Minibinder designs against a ligand-binding SRPBCC domain-containing protein

The target was a ligand-binding SRPBCC domain-containing protein.

Target sequence: MKVYKIETVQHVNATVEECWDFFSSPKNLQTITLDNMSFEIQDFDNKRMYPGQIISYTLKPLLGIKINWMTIITVSKENQYFVDEQRFGPYALWHHKHFFEPTATGTKMIDVVHYALPLGYLGRIMNSLIVKNKLKTIFDYRYNKIEELFNSKA

Starting binder sequence: EEEIEEIVEEVMEEFEEAKDEDENFEEDFFDDAMRFAQLFILFGDDGDEDFRLLARLLAVLVARFAKKQ

A model of the two together, with the target as the first chain:
């Protein structure tokens, strides 16, 4: 029931079209978003991102237990924004908006995540003790990776 | 320890209230417990006391609902 929000803003030295071409590929998005996790794409139709697309993953955590994840692309408007949601997975809610806004020198990327954890009060305790900080680490890593790919060689 | 027991009682009170209002609560609880355990696996660090506390809380909750089956 409690919904948390993560919001990040990042400027990149690339056009909106270049950003869209890169980030609308599920394989590219997986590489940048989940690079510090052992996610493997299990099944997708090898097409550019579109509304209704299903992408299935497996995660192989430290304990060797496989976790199945299913993402659905709910909204996609070319060169402007898209939304991916966890259709099946460990979160009670995972909703991730990706916005791309042109600027005089490149693109302003805005990411807004809404998430919720299972088991009500116990889930809120887990967020406070573990999940909030781990997600911050994941998004900080993603931020730095994008800096390396788009901004470090200018 | 006493803070842990207080947290467990608060969580159990919340679940008992939800159980009384939702006929399907037991089925939803086990699905949610599985999701919760998957988050442990995803973010797990077994050297962290907070992680161990949450694992104990989950184990107690699952055991109590399993006894009612």

Every structure and binding outcome here came from prediction, with no experimental measurement.

The first design, D46P + L54V, was predicted to bind better than the starting binder and became the current lead. In the binder's third helix, Leu54 had touched target Ile125, Met126, Leu129 and Ile130. The smaller Val54 kept Met126 and Ile130, while binder Leu58 gained contact with target Leu122. Loop position 46 had no lasting contact either way. Valine may have let the helix settle closer, or proline may have stiffened the loop.

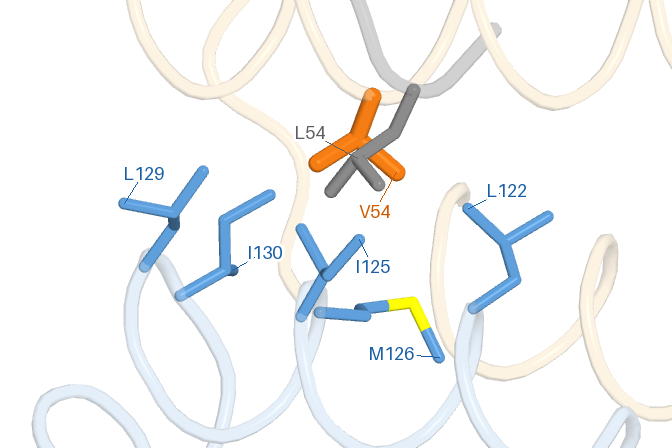
L54V beside target Leu122, Ile125, Met126, Leu129 and Ile130, with the old side chain gray, the new one orange and target residues blue. Dashes in these pictures mark polar contacts in a single prediction; the text counts only contacts that most of the models share.

L58F alone improved predicted binding again and was carried forward. Leu58, in the third helix, had reached only target Leu122, whereas Phe58 also reached Leu119. The larger ring probably covered more of this hydrophobic patch, although some contacts of the binder's second helix shifted too.

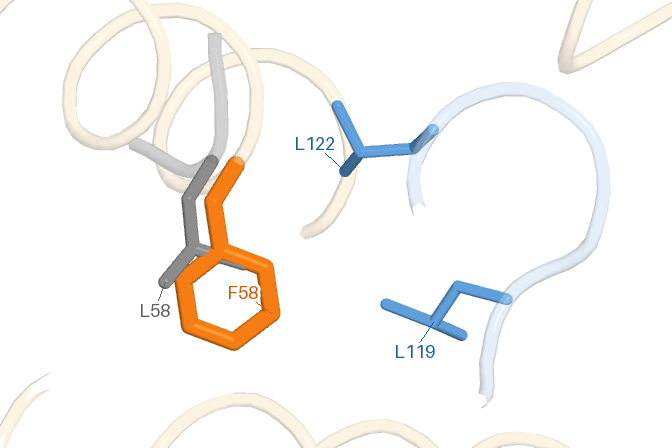
L58F with target Leu119 and Leu122.

With I7M + F43Y, the binder was predicted to bind better still, and both substitutions were kept. In the first helix, Met7 rested against target Ile125, which Ile7 had only grazed. In the second, Tyr43 retained the contacts of Phe43 with target Val131, Lys134 and Ile138, gave up Leu135, and added a hydrogen bond to Tyr91. Either substitution could have supplied the gain, which came despite the loss of a salt bridge between binder Glu14 and target Arg124.

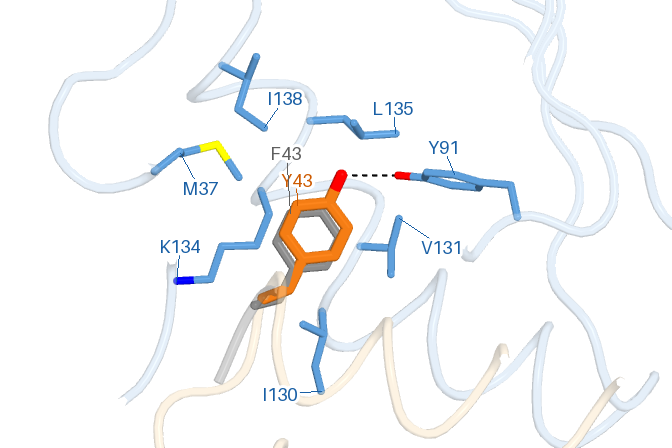
F43Y among target Met37, Tyr91, Ile130, Val131, Lys134, Leu135 and Ile138.

E14L + D50E + F58Y was predicted to bind far worse than the current lead and was dropped. No reliable bound structure emerged, leaving only the old contacts to reason from. Binder Glu14 had hydrogen-bonded to the backbone of target Tyr121, which a leucine side chain cannot do. Asp50 had lain against target Leu129, and Phe58 between target Leu119 and Leu122, where a hydroxyl might lack a partner.

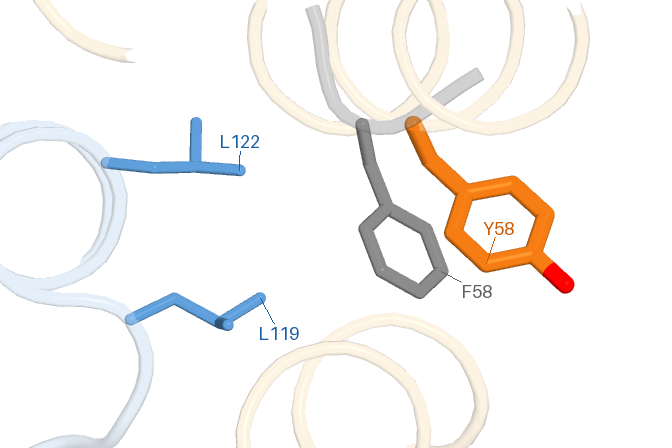
F58Y laid onto the earlier design's pose, near target Leu119 and Leu122.

The next design, F15Y + D32N + V60I, was predicted to bind better and took over as the current lead. Asn32, in the second helix, touched target Pro118 and Leu119 just as Asp32 had, and positions 15 and 60 made no steady contact before or after. Removing a charge beside hydrophobic residues may have helped, but the contacts did not explain the gain.

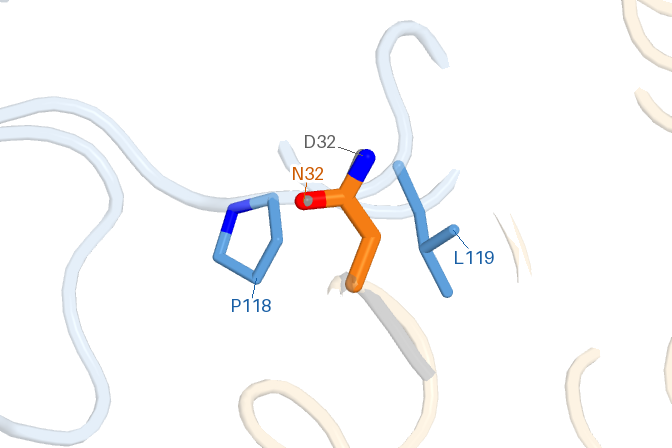
D32N next to target Pro118 and Leu119.

Predicted binding improved with E10I + K19R + D22N + F40I, and all were adopted. In the first helix, Ile10 replaced glutamate against target Tyr121, plausibly offering the ring a better nonpolar surface. In the second, Ile40 only brushed target Met126, which Phe40 had contacted fully. Positions 19 and 22 stayed off the interface. No substitution could be credited individually.

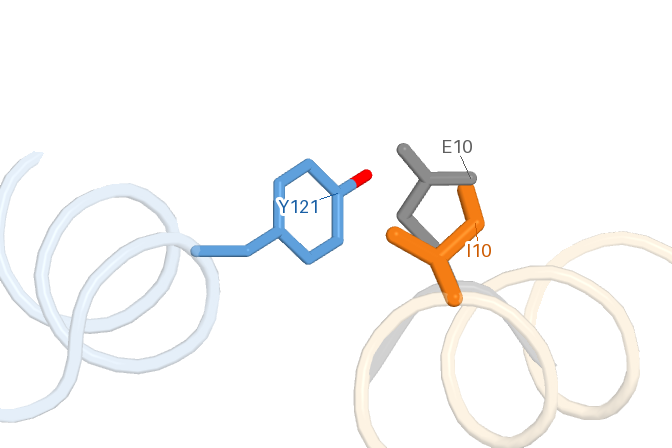
E10I against target Tyr121.

D20E + I40L was predicted to bind about as well as the current lead, which stayed in place. Leu40 restored contact with target Met126, and position 20 remained clear of the target. Neighboring binder residues traded partners, with Leu39 gaining target Met126 but losing Leu117, so the changes may have canceled out.

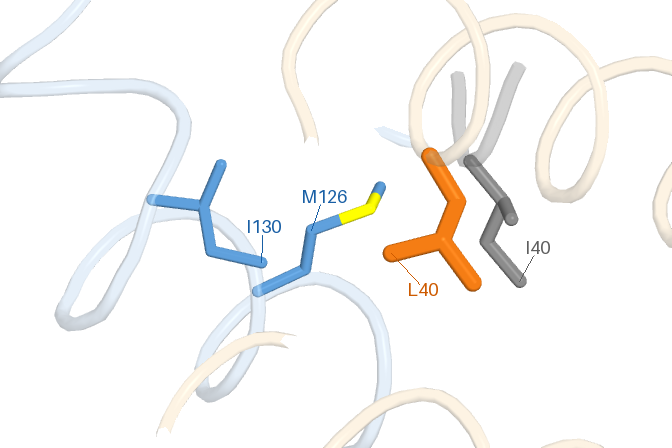
I40L with target Met126 and Ile130.

M34T + I40L likewise left predicted binding essentially unchanged and was not kept. Position 34 had no persistent target contact with either side chain, and Leu40 again met target Met126. Together, these two designs suggested that closer contact from position 40 brought little benefit.

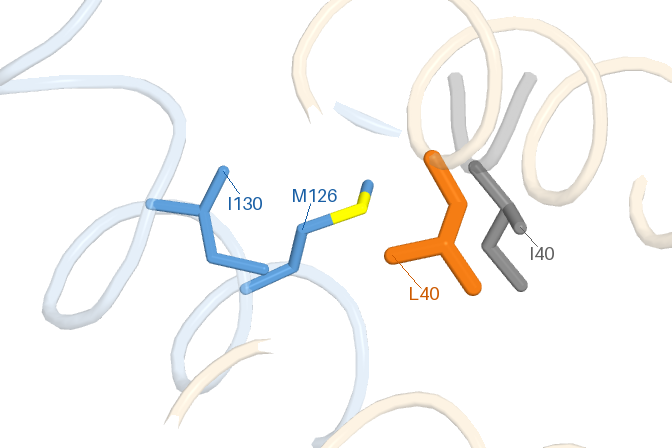
I40L, in the design with M34T, near target Met126 and Ile130.

For E14R + L57M, the prediction was far worse binding, and the design was set aside. Arg14 still touched target Tyr121 but lost glutamate's backbone hydrogen bond and its contact with Gly120. It also brought positive charge near target Arg124. Met57, in the third helix, kept target Leu122 and added Ile125, and binder Tyr15 gained hydrogen bonds to the target backbone. Losing Glu14 seemed the likelier cause, though it was not isolated.

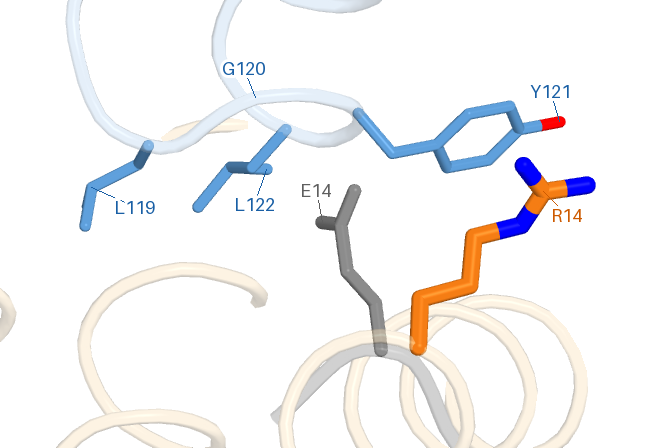
E14R beside target Leu119, Gly120, Tyr121 and Leu122.

R35Y + F36R was also predicted to bind far worse and was discarded, with no dependable pose to inspect. In the second helix, Arg35 had lain along target Pro90 and Pro118, and Phe36 had contacted target Pro118, Leu119, Leu122 and Met126. Burying a charge in that nonpolar pocket would probably be costly, although Tyr35 may have contributed.

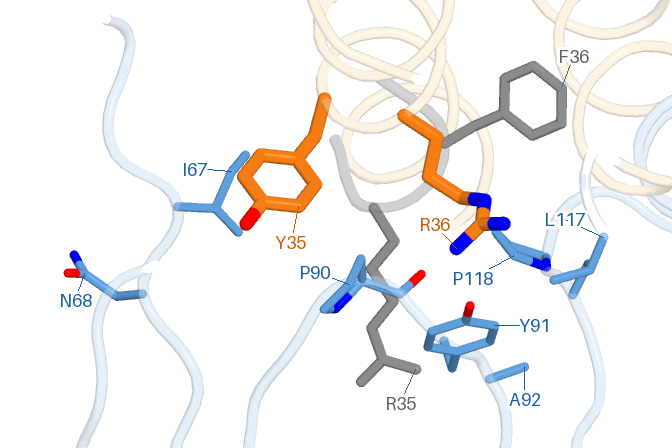
R35Y + F36R laid onto the earlier design's pose, with target residues including Pro90, Tyr91, Leu117 and Pro118.

The design carrying E14L + L61V was predicted to bind far worse and did not replace the current lead. Leu14 stayed against target Tyr121 but, like arginine, lost the backbone hydrogen bond and the Gly120 contact. In the third helix, Val61 gave up only a marginal contact with target Leu122. This pointed again to Glu14, though a shorter residue at 61 could also have loosened the binder's own core.

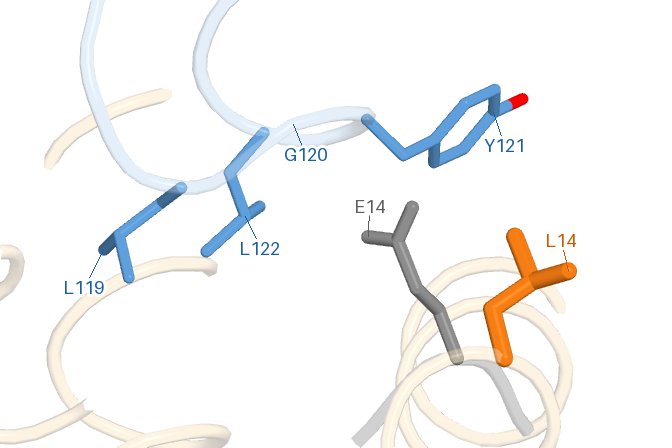
E14L beside target Leu119, Gly120, Tyr121 and Leu122.

Far worse binding was predicted for V11Q + F29H + F36Y + D48H, which was rejected. Gln11 kept valine's contact with target Leu122, reached Leu119 and hydrogen-bonded to the backbone of Tyr121 and Leu122. Tyr36 kept the contacts of Phe36 and also bonded to the Leu122 backbone. His29 lost the contact Phe29 had made with target Leu119, and loop position 48 stayed off the interface. The new hydrogen bonds may not have repaid the cost of putting polar groups in a hydrophobic region.

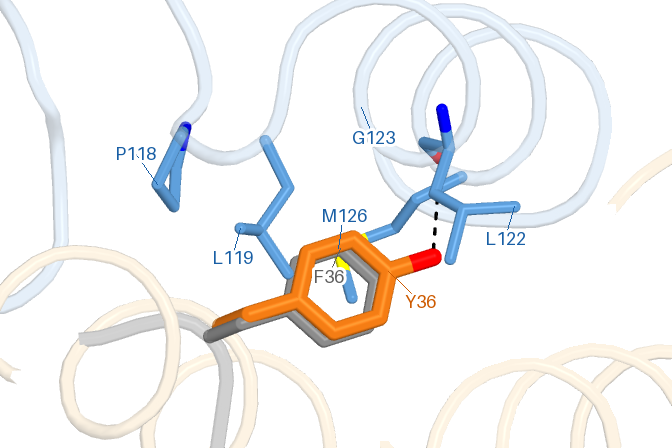
F36Y among target Pro118, Leu119, Leu122, Gly123 and Met126.

I10L + V11A + F36N + L53Y was predicted to bind far worse as well, so the current lead remained. Asn36 hydrogen-bonded to the backbone of target Pro118 and kept Met126, but lost Leu119 and Leu122. Ala11 exchanged target Leu122 for Tyr121, which Leu10 continued to touch. Tyr53, in the third helix, made fuller contact with target Leu129 than Leu53 had. The smaller side chains at 11 and 36 probably left the patch around Leu122 poorly covered.

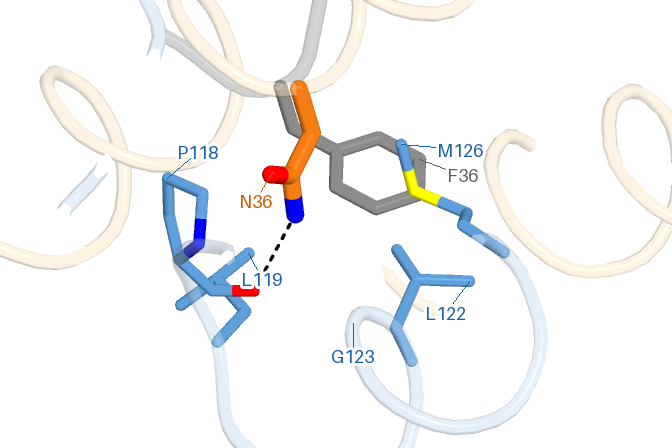
F36N among target Pro118, Leu119, Leu122, Gly123 and Met126.

With A18E + L53F + R64K, predicted binding was far worse, and none of the substitutions was retained. Phe53 lay against target Leu129, which Leu53 had only skimmed, while positions 18 and 64 had no stable target contact before or after. Binder Glu14 lost target Gly120 and binder Leu42 lost Pro90, but these shifts did not readily explain so large a drop. Glu18 or Phe53 may have disturbed the binder's fold.

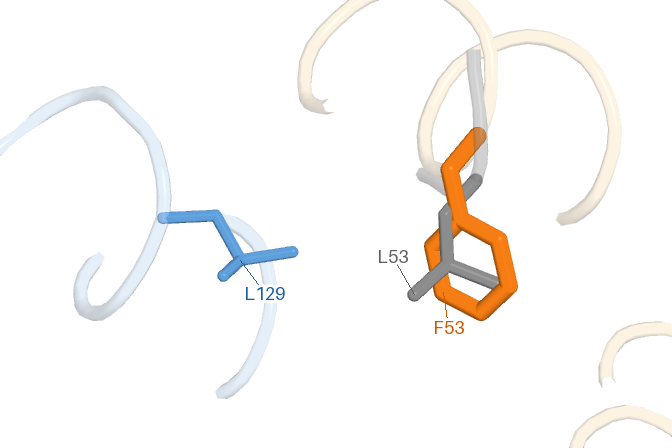
L53F next to target Leu129.

N32Y + Y43I + D50F + L57Y was predicted to bind far worse, yielded no trustworthy complex and was abandoned. Isoleucine could not make the hydrogen bond from binder Tyr43 to target Tyr91. The other substitutions placed bulky rings where Asn32 had met target Pro118 and Leu119, Asp50 had met Leu129, and Leu57 had met Leu122. Crowding was plausible, but the effects could not be separated.

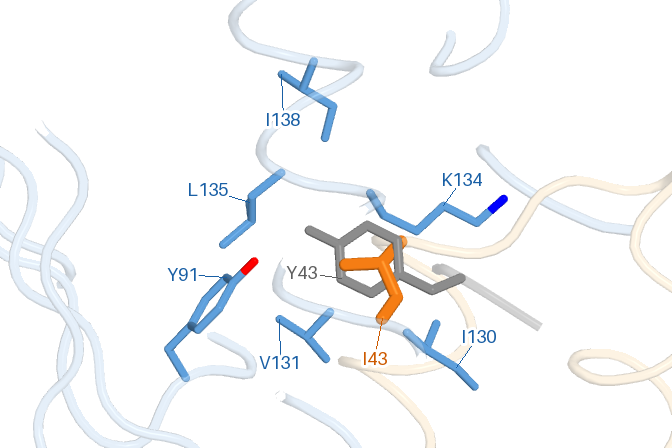
Y43I with target Tyr91, Ile130, Val131, Lys134, Leu135 and Ile138.

On its own, F58D was enough to make predicted binding far worse, and Phe58 was retained. The model found no convincing bound arrangement. Aspartate removed the ring that had covered target Leu119 and Leu122 and put a charge in its place. Since phenylalanine had also outperformed leucine here, the site appeared to favor a large nonpolar side chain.

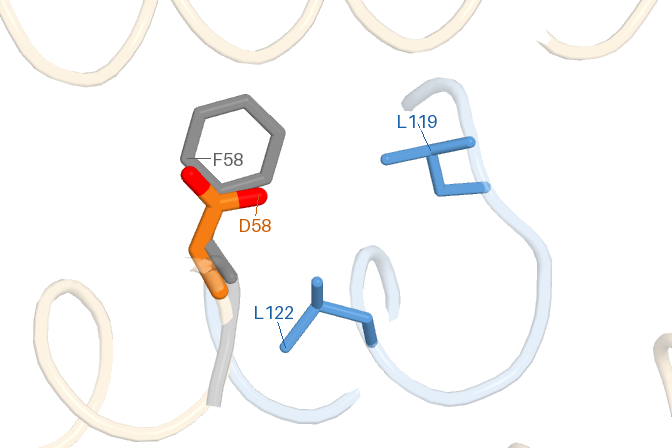
F58D near target Leu119 and Leu122.

Y43L + D50M was predicted to bind worse and was not adopted. Leu43 kept contact with target Val131 and Lys134 but lost the hydrogen bond to Tyr91, while Met50 touched target Leu129 as Asp50 had. The missing bond was a reasonable explanation, consistent with the earlier gain when Tyr43 came in, though position 43 was never changed alone.

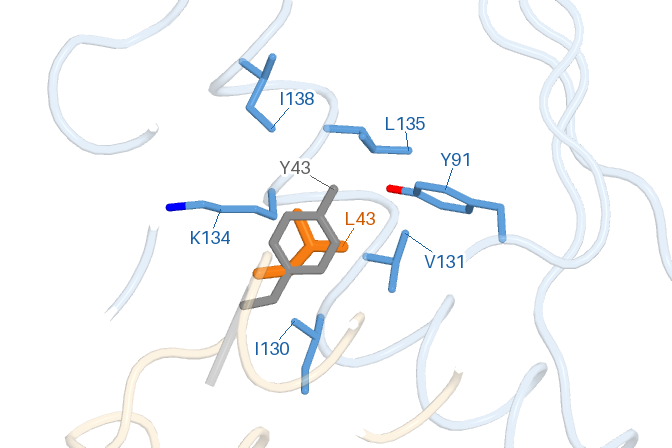
Y43L with target Tyr91, Ile130, Val131, Lys134, Leu135 and Ile138.

The best design overall was the one completed by E10I + K19R + D22N + F40I, which also carried I7M + F15Y + D32N + F43Y + D46P + L54V + L58F + V60I. It was predicted to bind far better than the starting binder, with a confidently modelled interface.

Final binder sequence: EEEIEEMVEIVMEEYEEARDENENFEEDFFDNAMRFAQLIILYGDPGDEDFRLVARLFAILVARFAKKQ

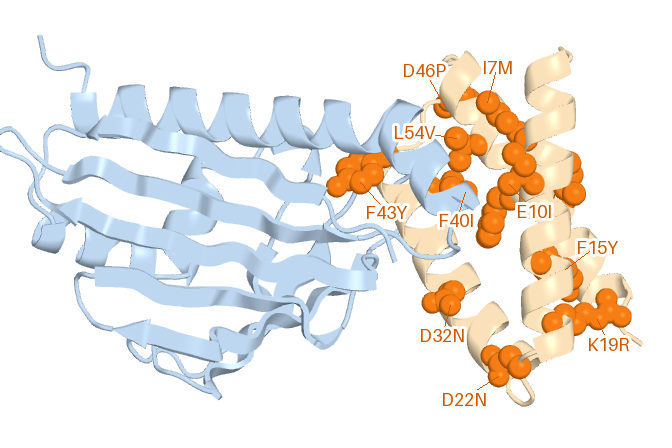
The whole final complex, with the target pale blue, the binder pale orange and side chains that differ from the start as orange spheres.

Overall, the predictions favored nonpolar coverage of target Pro118, Leu119, Leu122 and Met126. The clearest preference was for phenylalanine at binder position 58, the only position tested alone. Phe36 appeared similarly important, with Val11, Phe29, Val54 and Leu57 around the same patch and Met7 and Ile10 covering target Ile125 and Tyr121. Binder Leu39, Ile41 and Leu42 extended the interface toward target Pro90 and Ile67 but were never varied. The favored polar anchors were Glu14, bonded to the backbone of target Tyr121, and Tyr43, bonded to target Tyr91. Position 40 accepted isoleucine or leucine.

The predictions argued against a charge at 58 and, less directly because those substitutions came in groups, against polar or charged residues at 36, rings at 53, and replacing Glu14 or Tyr43. Extra hydrogen bonds did not rescue designs that gave up those anchors or the nonpolar coverage.